The nanobody covers a largely acidic surface of TusB, a sulfurtransferase complex subunit from an unclassified gammaproteobacterium. Aspartate-rich loops run beside an exposed strand phenylalanine, with helices at the edges. All structures and effects on binding described here come from computer modelling, and none is measured.

Target sequence: MILHTFNKPKALVENLQFVLPDDTILLIEDGVYTLLDENLRKGDYDLFALEIDLKSRGIKIAQHDVSITYGKFVSLCAEADHISNWF

Starting nanobody: DVQLQESGGGLVQAGGSLRLSCAASGSLLDMNSVGWWRQAPGKEREFVARIFRGGRITLADSVKGRFTISIDSAENTLALQMNRLKPEDTAVYYCFARTYPRYWGQGTQVTVSS

This is the structural model for those sequences.
Amino acid sequence: MILHTFNKPKALVENLQFVLPDDTILLIEDGVYTLLDENLRKGDYDLFALEIDLKSRGIKIAQHDVSITYGKFVSLCAEADHISNWF
Amino acid sequence: DVQLQESGGGLVQAGGSLRLSCAASGSLLDMNSVGWWRQAPGKEREFVARIFRGGRITLADSVKGRFTISIDSAENTLALQMNRLKPEDTAVYYCFARTYPRYWGQGTQVTVSS
Repeated sequence: MILHTFNKPKALVENLQFVLPDDTILLIEDGVYTLLDENLRKGDYDLFALEIDLKSRGIKIAQHDVSITYGKFVSLCAEADHISNWF
Repeated sequence: DVQLQESGGGLVQAGGSLRLSCAASGSLLDMNSVGWWRQAPGKEREFVARIFRGGRITLADSVKGRFTISIDSAENTLALQMNRLKPEDTAVYYCFARTYPRYWGQGTQVTVSS
């Protein structure tokens, strides 16, 4: 299982083909703007976004369970075999 | 800590049906996703079916039209109805719940004879 981070929506769009159903996506920095696109949000993968990056950008979504704290990010890292960061 | 317990596995002839059930110690409706994975001997685990929070369902192409996934909220159980079973469906089937971290059941054996 790979944890994929995306720091902007373009990075996600261009590299989505590398995300497998067992993998997890974490949106960081400007990557959290991906949540505004319903098609990208509804993919066949587990998807999360860092709470601090959502708050700093004023992003409010109805699905607050997508928002994770830094402590829960540490849990995602611990379960991953590898972490892939996409820019 | 979420505990998951599968049941309903067994031996069945090709073309037959089985219904798997997964009992959970935490509310399944509160999980980010819940679902089923399977692993045949000597192969990697493969995705079978998943329900995301809010009710959206995805299935592997190999089981579409044959398998149905559902949650019984009153009993807090996850079900996998498997129809038109094939020998290649033979595997240990694992229930999973996506929280932080992801939790797995112990698995239930499904064996489909030709």

Numbering runs sequentially along each chain, not by an antibody scheme. At the start, the binder's CDR1 meets the target's D46, F48 and D65, CDR2 lies along the K42 to D46 stretch, and CDR3 reaches from D22 across F48 to K72 and E79. Changes are always in the binder, and each round is compared with the parent, the best design so far.

Round 1 combines N32->Y and S33->T in CDR1 with G54->D and T58->S in CDR2, and predicted affinity increases. Y32 gives up the asparagine's hydrogen bonds to the target's D65, but lies against D46 and F48 and bonds to the L47 backbone. T33 only grazes target D46, where serine made a hydrogen bond, and D54 comes into faint contact with target K42. S58 keeps its bond to target D44 with less packing. No single change can be credited, and all four pass into the new parent.

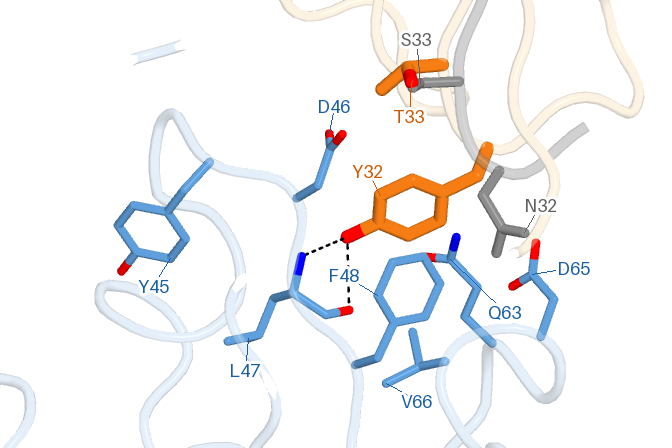
N32->Y and S33->T near the target's D46, F48 and D65, with old side chains in gray, new ones in orange and target residues in blue. Dashes in these pictures mark polar contacts in a single prediction; only those that persist from model to model count as bonds in the text.

Round 2 tries F52->R and R53->P in CDR2, and the variant is predicted to bind far more weakly. The model cannot place it reliably, so there are no new contacts to read. In the parent, F52 rests against the target's D44 and Y45, and R53 forms a salt bridge with D65. Losing both the ring and the charge pair is a plausible cause, and proline may also strain the loop.

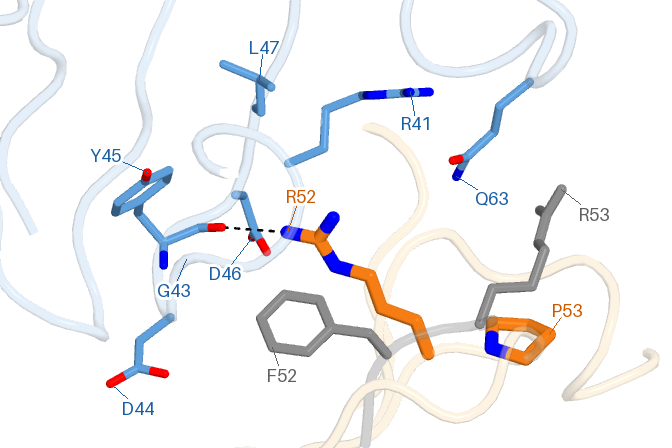
F52->R and R53->P beside the target's D44, Y45 and D46.

In round 3, F52->H together with the CDR3 change R102->K is predicted to be severely damaging. The binding mode becomes uncertain. Histidine offers the target's D44 and Y45 a smaller, more polar ring. Lysine keeps the charge of R102, which touches target M1 and bonds to the D22 backbone, but has fewer hydrogen-bond donors.

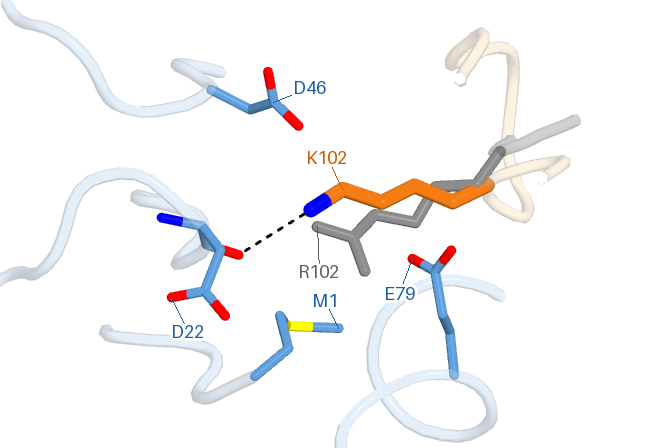
R102->K with the target's M1, D22, D46 and E79.

Round 4 pairs D54->A with R102->K, and predicted affinity decreases. A54 loses the light touch on target K42, while K102 leaves M1 and D22 and settles against target E79. Elsewhere, the binder's R50 and F52 each lose a contact with target D44. Since lysine at 102 allows a defined complex here, F52->H is the likelier source of the larger loss in round 3. The parent stays.

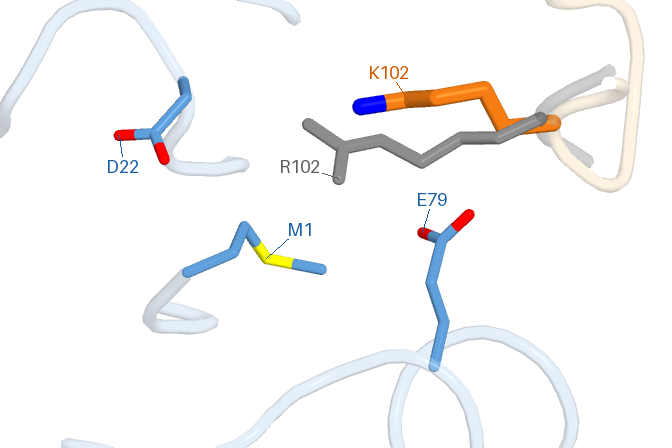
R102->K among the target's M1, D22 and E79.

Round 5 brings T99->D and P101->R to CDR3, and the pair is predicted to improve binding. Position 99 skims target F48 before and after, and R101 just reaches target E79, where proline had no stable contact. The binder's R102 even loses its bond to the D22 backbone, so the contacts explain little. Attraction to the acidic helix or a freer loop may contribute. Both changes are carried forward.

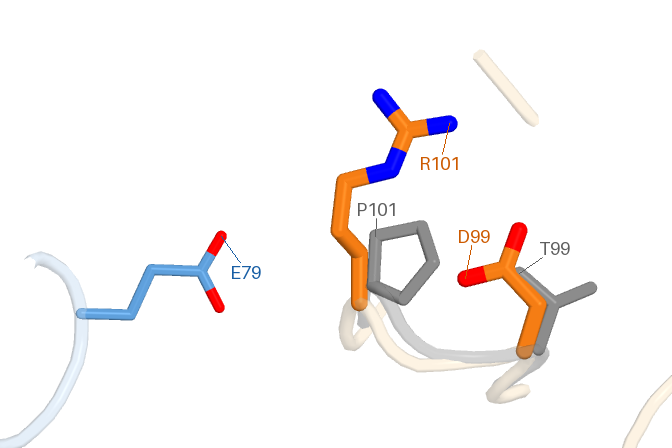
T99->D and P101->R, shown with the target's E79.

With M31->R, T33->H, D54->Y and R102->W in round 6, predicted affinity decreases sharply. No trustworthy complex emerges. The binder's M31, T33 and D54 have little or no target contact, but R102 lies against target M1 and pairs with D22. Tryptophan cannot make that salt bridge, and the larger rings at 33 and 54 may crowd the interface.

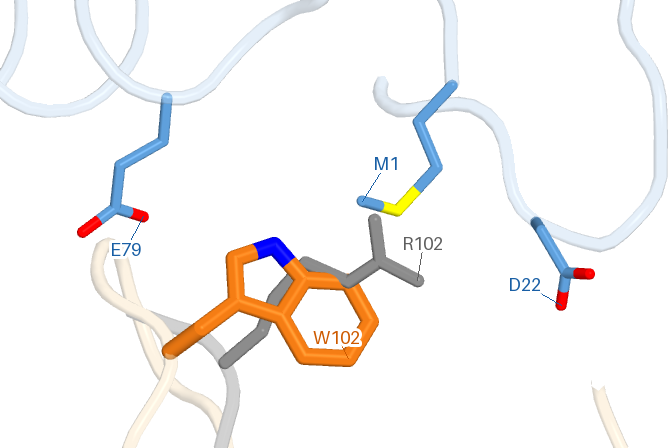
R102->W near the target's M1, D22 and E79.

Round 7 makes Y32->F, F52->V, D99->K and Y100->A, which together are predicted to impair binding heavily. The nanobody's position is left unresolved. Position 32 loses the hydroxyl available for bonding to the target's L47 backbone, and 99 reverses its charge. The rings that cover target D44 and Y45 (from 52) and K72 and L76 (from 100) both go, so lost packing is a reasonable suspect.

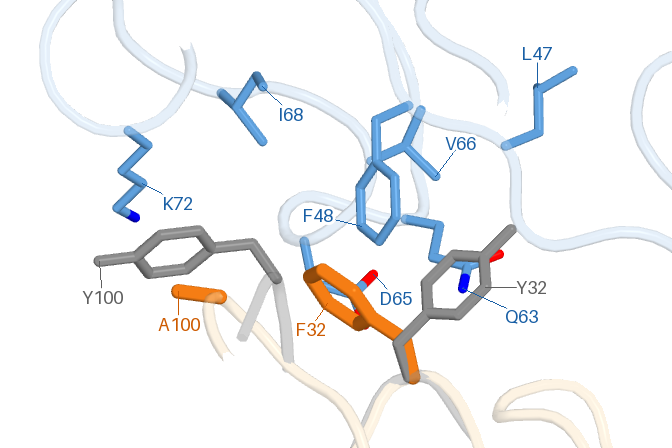
Y32->F and Y100->A laid onto the parent's pose, near the target's F48, D65 and K72.

Round 8, R56->P with R102->Y, is predicted to be very damaging. The model finds no convincing arrangement. The parent's R56 in CDR2 lies along target K42 and hydrogen-bonds to the backbone of K42 and G43, which a proline side chain cannot do. Tyrosine at 102 removes the charge that pairs with target D22. Either loss could be responsible.

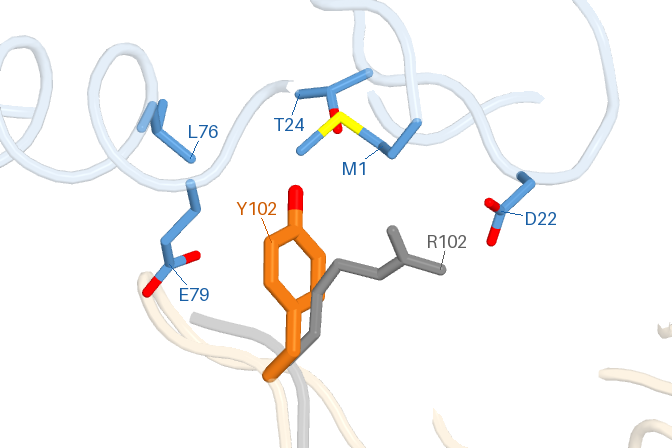
R102->Y laid onto the parent's pose, with the target's M1, D22 and E79.

The round 9 variant, Y32->R plus R101->N, is predicted to bind much more weakly. Its placement is unreliable. The parent's Y32 spreads over target D46, L47, F48 and D65. Arginine might seem suited to those aspartates, but its long charged chain may fit poorly beside F48. Position 101 also loses its charge near target E79, so the cause remains open.

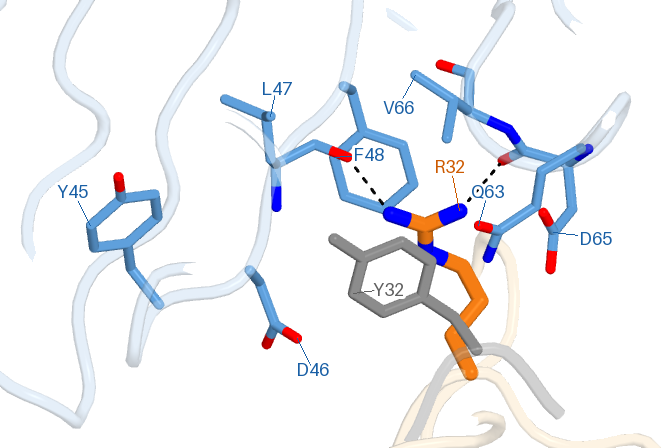
Y32->R beside the target's D46, L47, F48 and D65.

Round 10 introduces Y32->N and D99->N, and the result is predicted to bind more tightly. N32, the starting residue, gives up the bond to the target's L47 backbone. It again bonds to both the side chain and the backbone of D65 while touching F48. The binder's T33 gains a bond to target D46, and Y100 gains contact with S75. N99 only brushes target F48, as aspartate did, though shedding a negative charge may suit this acidic surface. This becomes the parent, and the return to asparagine suggests that tyrosine need not have driven the gain in round 1.

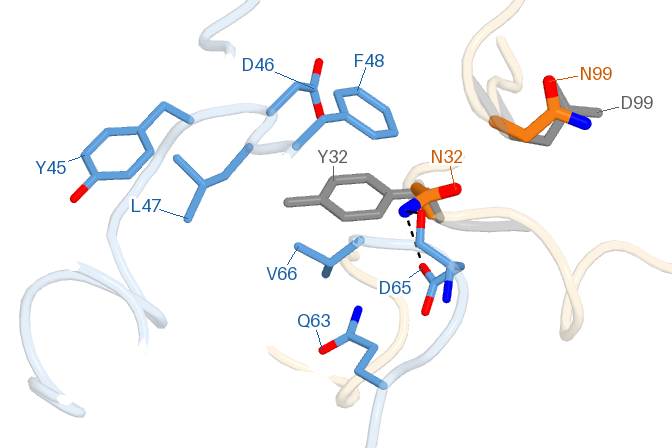
Y32->N and D99->N with the target's D46, F48 and D65.

In round 11, N32->W and R56->Q cause a large decrease in predicted affinity. The variant has no dependable docking position. Tryptophan is much bulkier than the amide that bonds to target D65, and glutamine is shorter than the arginine that reaches the target's K42 and G43 backbone. Since tyrosine is accommodated at 32, an aromatic ring as such is unlikely to be the whole explanation.

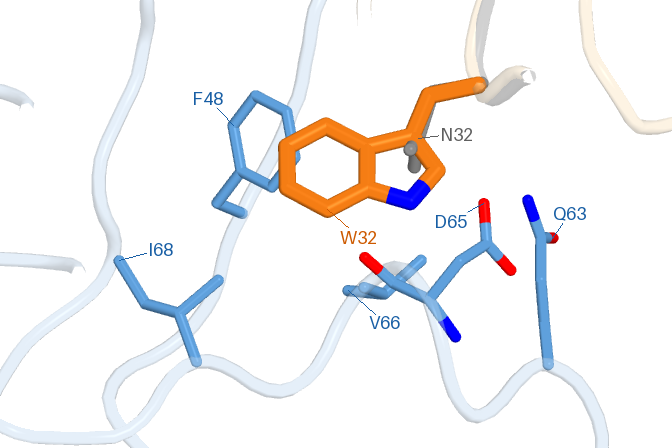
N32->W laid onto the parent's pose, near the target's F48, Q63 and D65.

Round 12 reverts two positions with T33->S and S58->T, and this is predicted to impair binding. Both keep their hydrogen bonds, 33 to target D46 and 58 to target D44, and T58 adds some packing. However, the binder's N32 loses its contacts with target D65. Moving a methyl group from one site to the other may shift how CDR1 sits. The parent keeps T33 and S58.

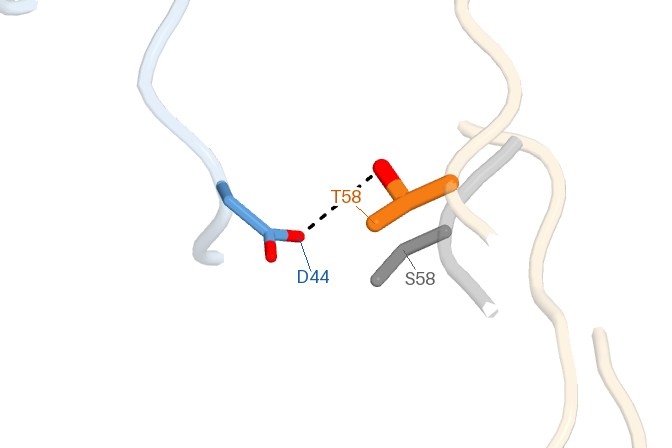
S58->T next to the target's D44.

For round 13, T33->D and R50->G are predicted to be highly damaging. The complex is no longer well defined. The parent's R50 in CDR2 forms salt bridges with target D44 and D46 and bonds to the backbone of P21 and D44, and glycine can replace none of this. Aspartate at 33 swaps a hydrogen-bond partner of target D46 for a like charge. Both changes probably work against this acidic patch.

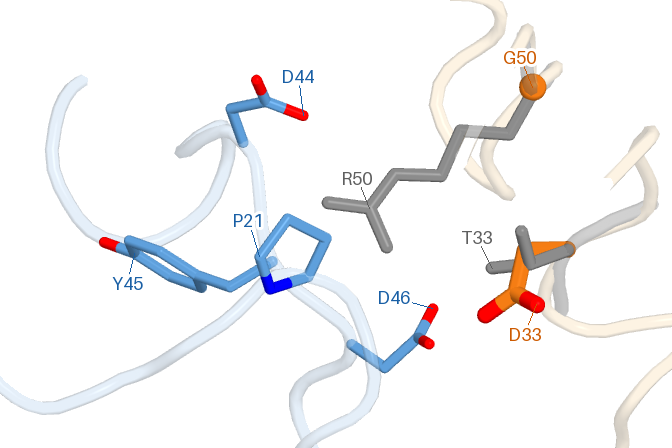
R50->G and T33->D laid onto the parent's pose, with the target's P21, D44 and D46.

Round 14 tests F52->L and D54->E, and predicted affinity falls steeply. The model cannot settle on a binding mode, although both changes look conservative. Leucine stays hydrophobic but lacks the flat face that F52 presents to target D44 and Y45. Glutamate lengthens a side chain that hardly reaches target K42. Position 52 is the stronger suspect, though it is not isolated.

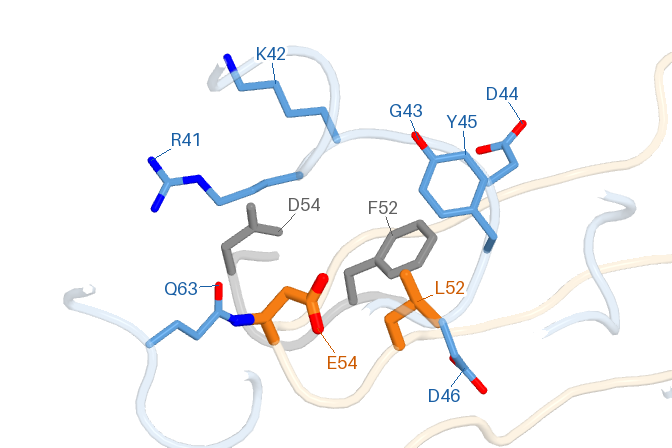
F52->L and D54->E along the target's K42, D44 and Y45.

Round 15 groups R50->G, F52->Y, Y100->A and R102->S, and predicted binding is far weaker. No credible complex results. The binder loses its salt bridges to target D44, D46 and D22, along with the ring that lies on target K72 and S75. With so much removed, the round says little about the added hydroxyl at 52.

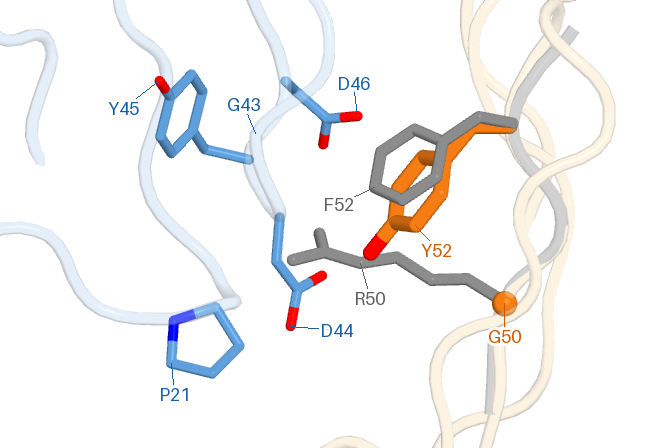
F52->Y and R50->G laid onto the parent's pose, near the target's P21, D44, Y45 and D46.

In round 16, the set T33->S, D54->G, S58->T and N99->D is predicted to impair binding greatly. S33 and T58 still bond to target D46 and D44, G54 loses the faint contact with K42, and D99 still skims F48. As in round 12, the binder's N32 lets go of target D65, this time bonding to D46. The loss is larger than in that round, which suggests an added cost from G54, D99 or both.

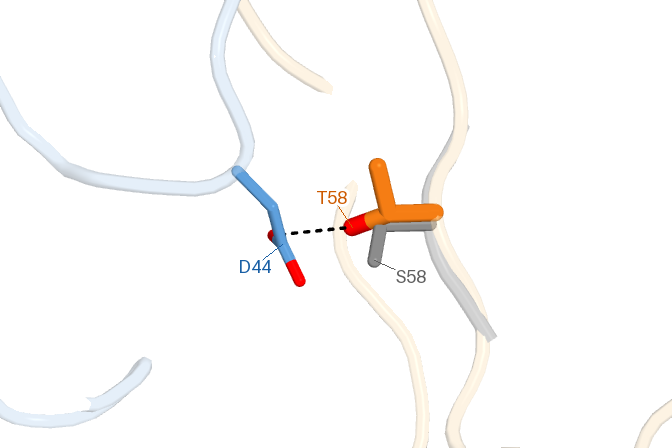
S58->T and the target's D44.

Round 17 applies N99->E and R101->S, and predicted affinity decreases substantially. E99 remains marginal to target F48, and S101 gains a hydrogen bond to target E79, which arginine only approached. Yet the binder's N32 loses its bonds to target D65 and its contact with F48. CDR3 also becomes two charge units more negative, which may outweigh one new bond on an acidic surface.

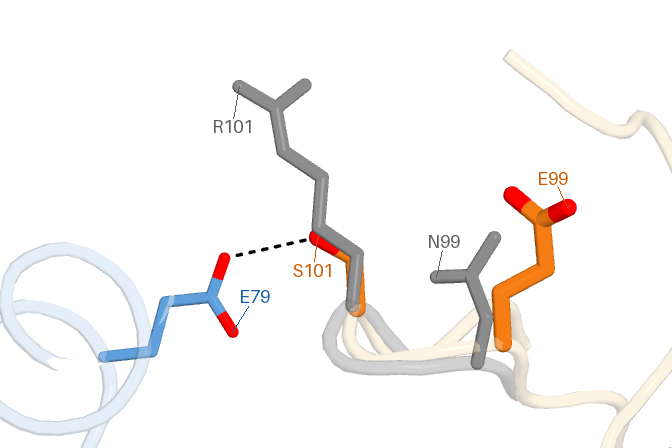
R101->S and N99->E with the target's E79.

Round 18 combines F52->R, R56->S, S58->R and Y100->D, and the variant is predicted to bind a great deal more weakly. Its position on the target cannot be established. The changes remove the rings against target Y45 and K72, the long reach to the K42 and G43 backbone, and the small hydroxyl at D44. Two new arginines near the acidic loop do not appear to compensate, so the parent is retained.

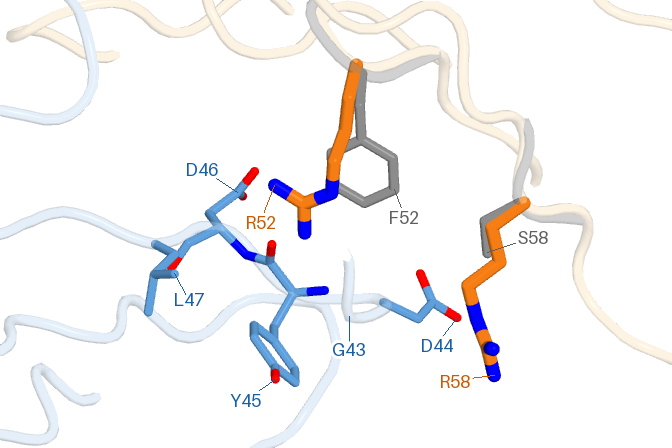
F52->R and S58->R laid onto the parent's pose, beside the target's D44, Y45 and D46.

The best design overall comes from round 10 and differs from the start by S33->T, G54->D, T58->S, T99->N and P101->R. It is predicted to bind much more tightly than the starting nanobody, with a confidently modelled interface.

Final nanobody: DVQLQESGGGLVQAGGSLRLSCAASGSLLDMNTVGWWRQAPGKEREFVARIFRDGRISLADSVKGRFTISIDSAENTLALQMNRLKPEDTAVYYCFARNYRRYWGQGTQVTVSS

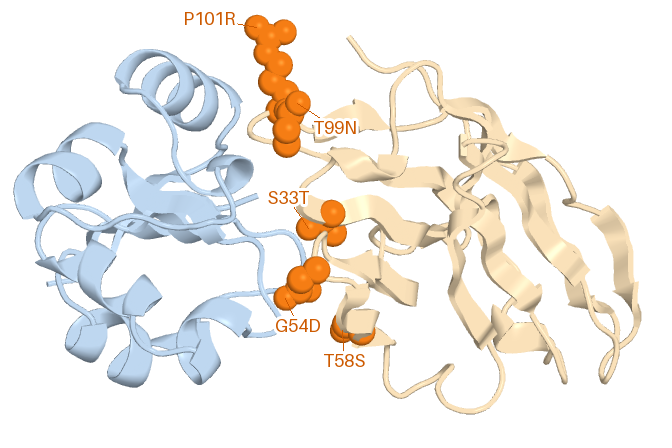
The whole final complex, with the target in pale blue, the binder in pale orange and the side chains that differ from the start as orange spheres.

The predictions favor a binder that meets this target's aspartates with well-placed arginines: R50 at D44 and D46, R53 at D65, R98 at D46 and R102 at D22, with R56 reaching the K42 and G43 backbone. They favor rings on the surrounding surface, with the binder's F52 against target D44 and Y45, Y100 against K72 and S75, and framework F47 against P21. Compact polar side chains fill in between: N32 at target D65, T33 at D46 and S58 at D44. At the rim, the preferred combination is the binder's D54, N99 and R101, although all three touch the target only lightly.

The predictions argue against replacing F52, stripping the contacting arginines or Y100, and making CDR3 more negative than in the final design. Extra positive charge does not appear to substitute for a good fit. Every round alters several residues at once, so these preferences for individual positions remain inferences.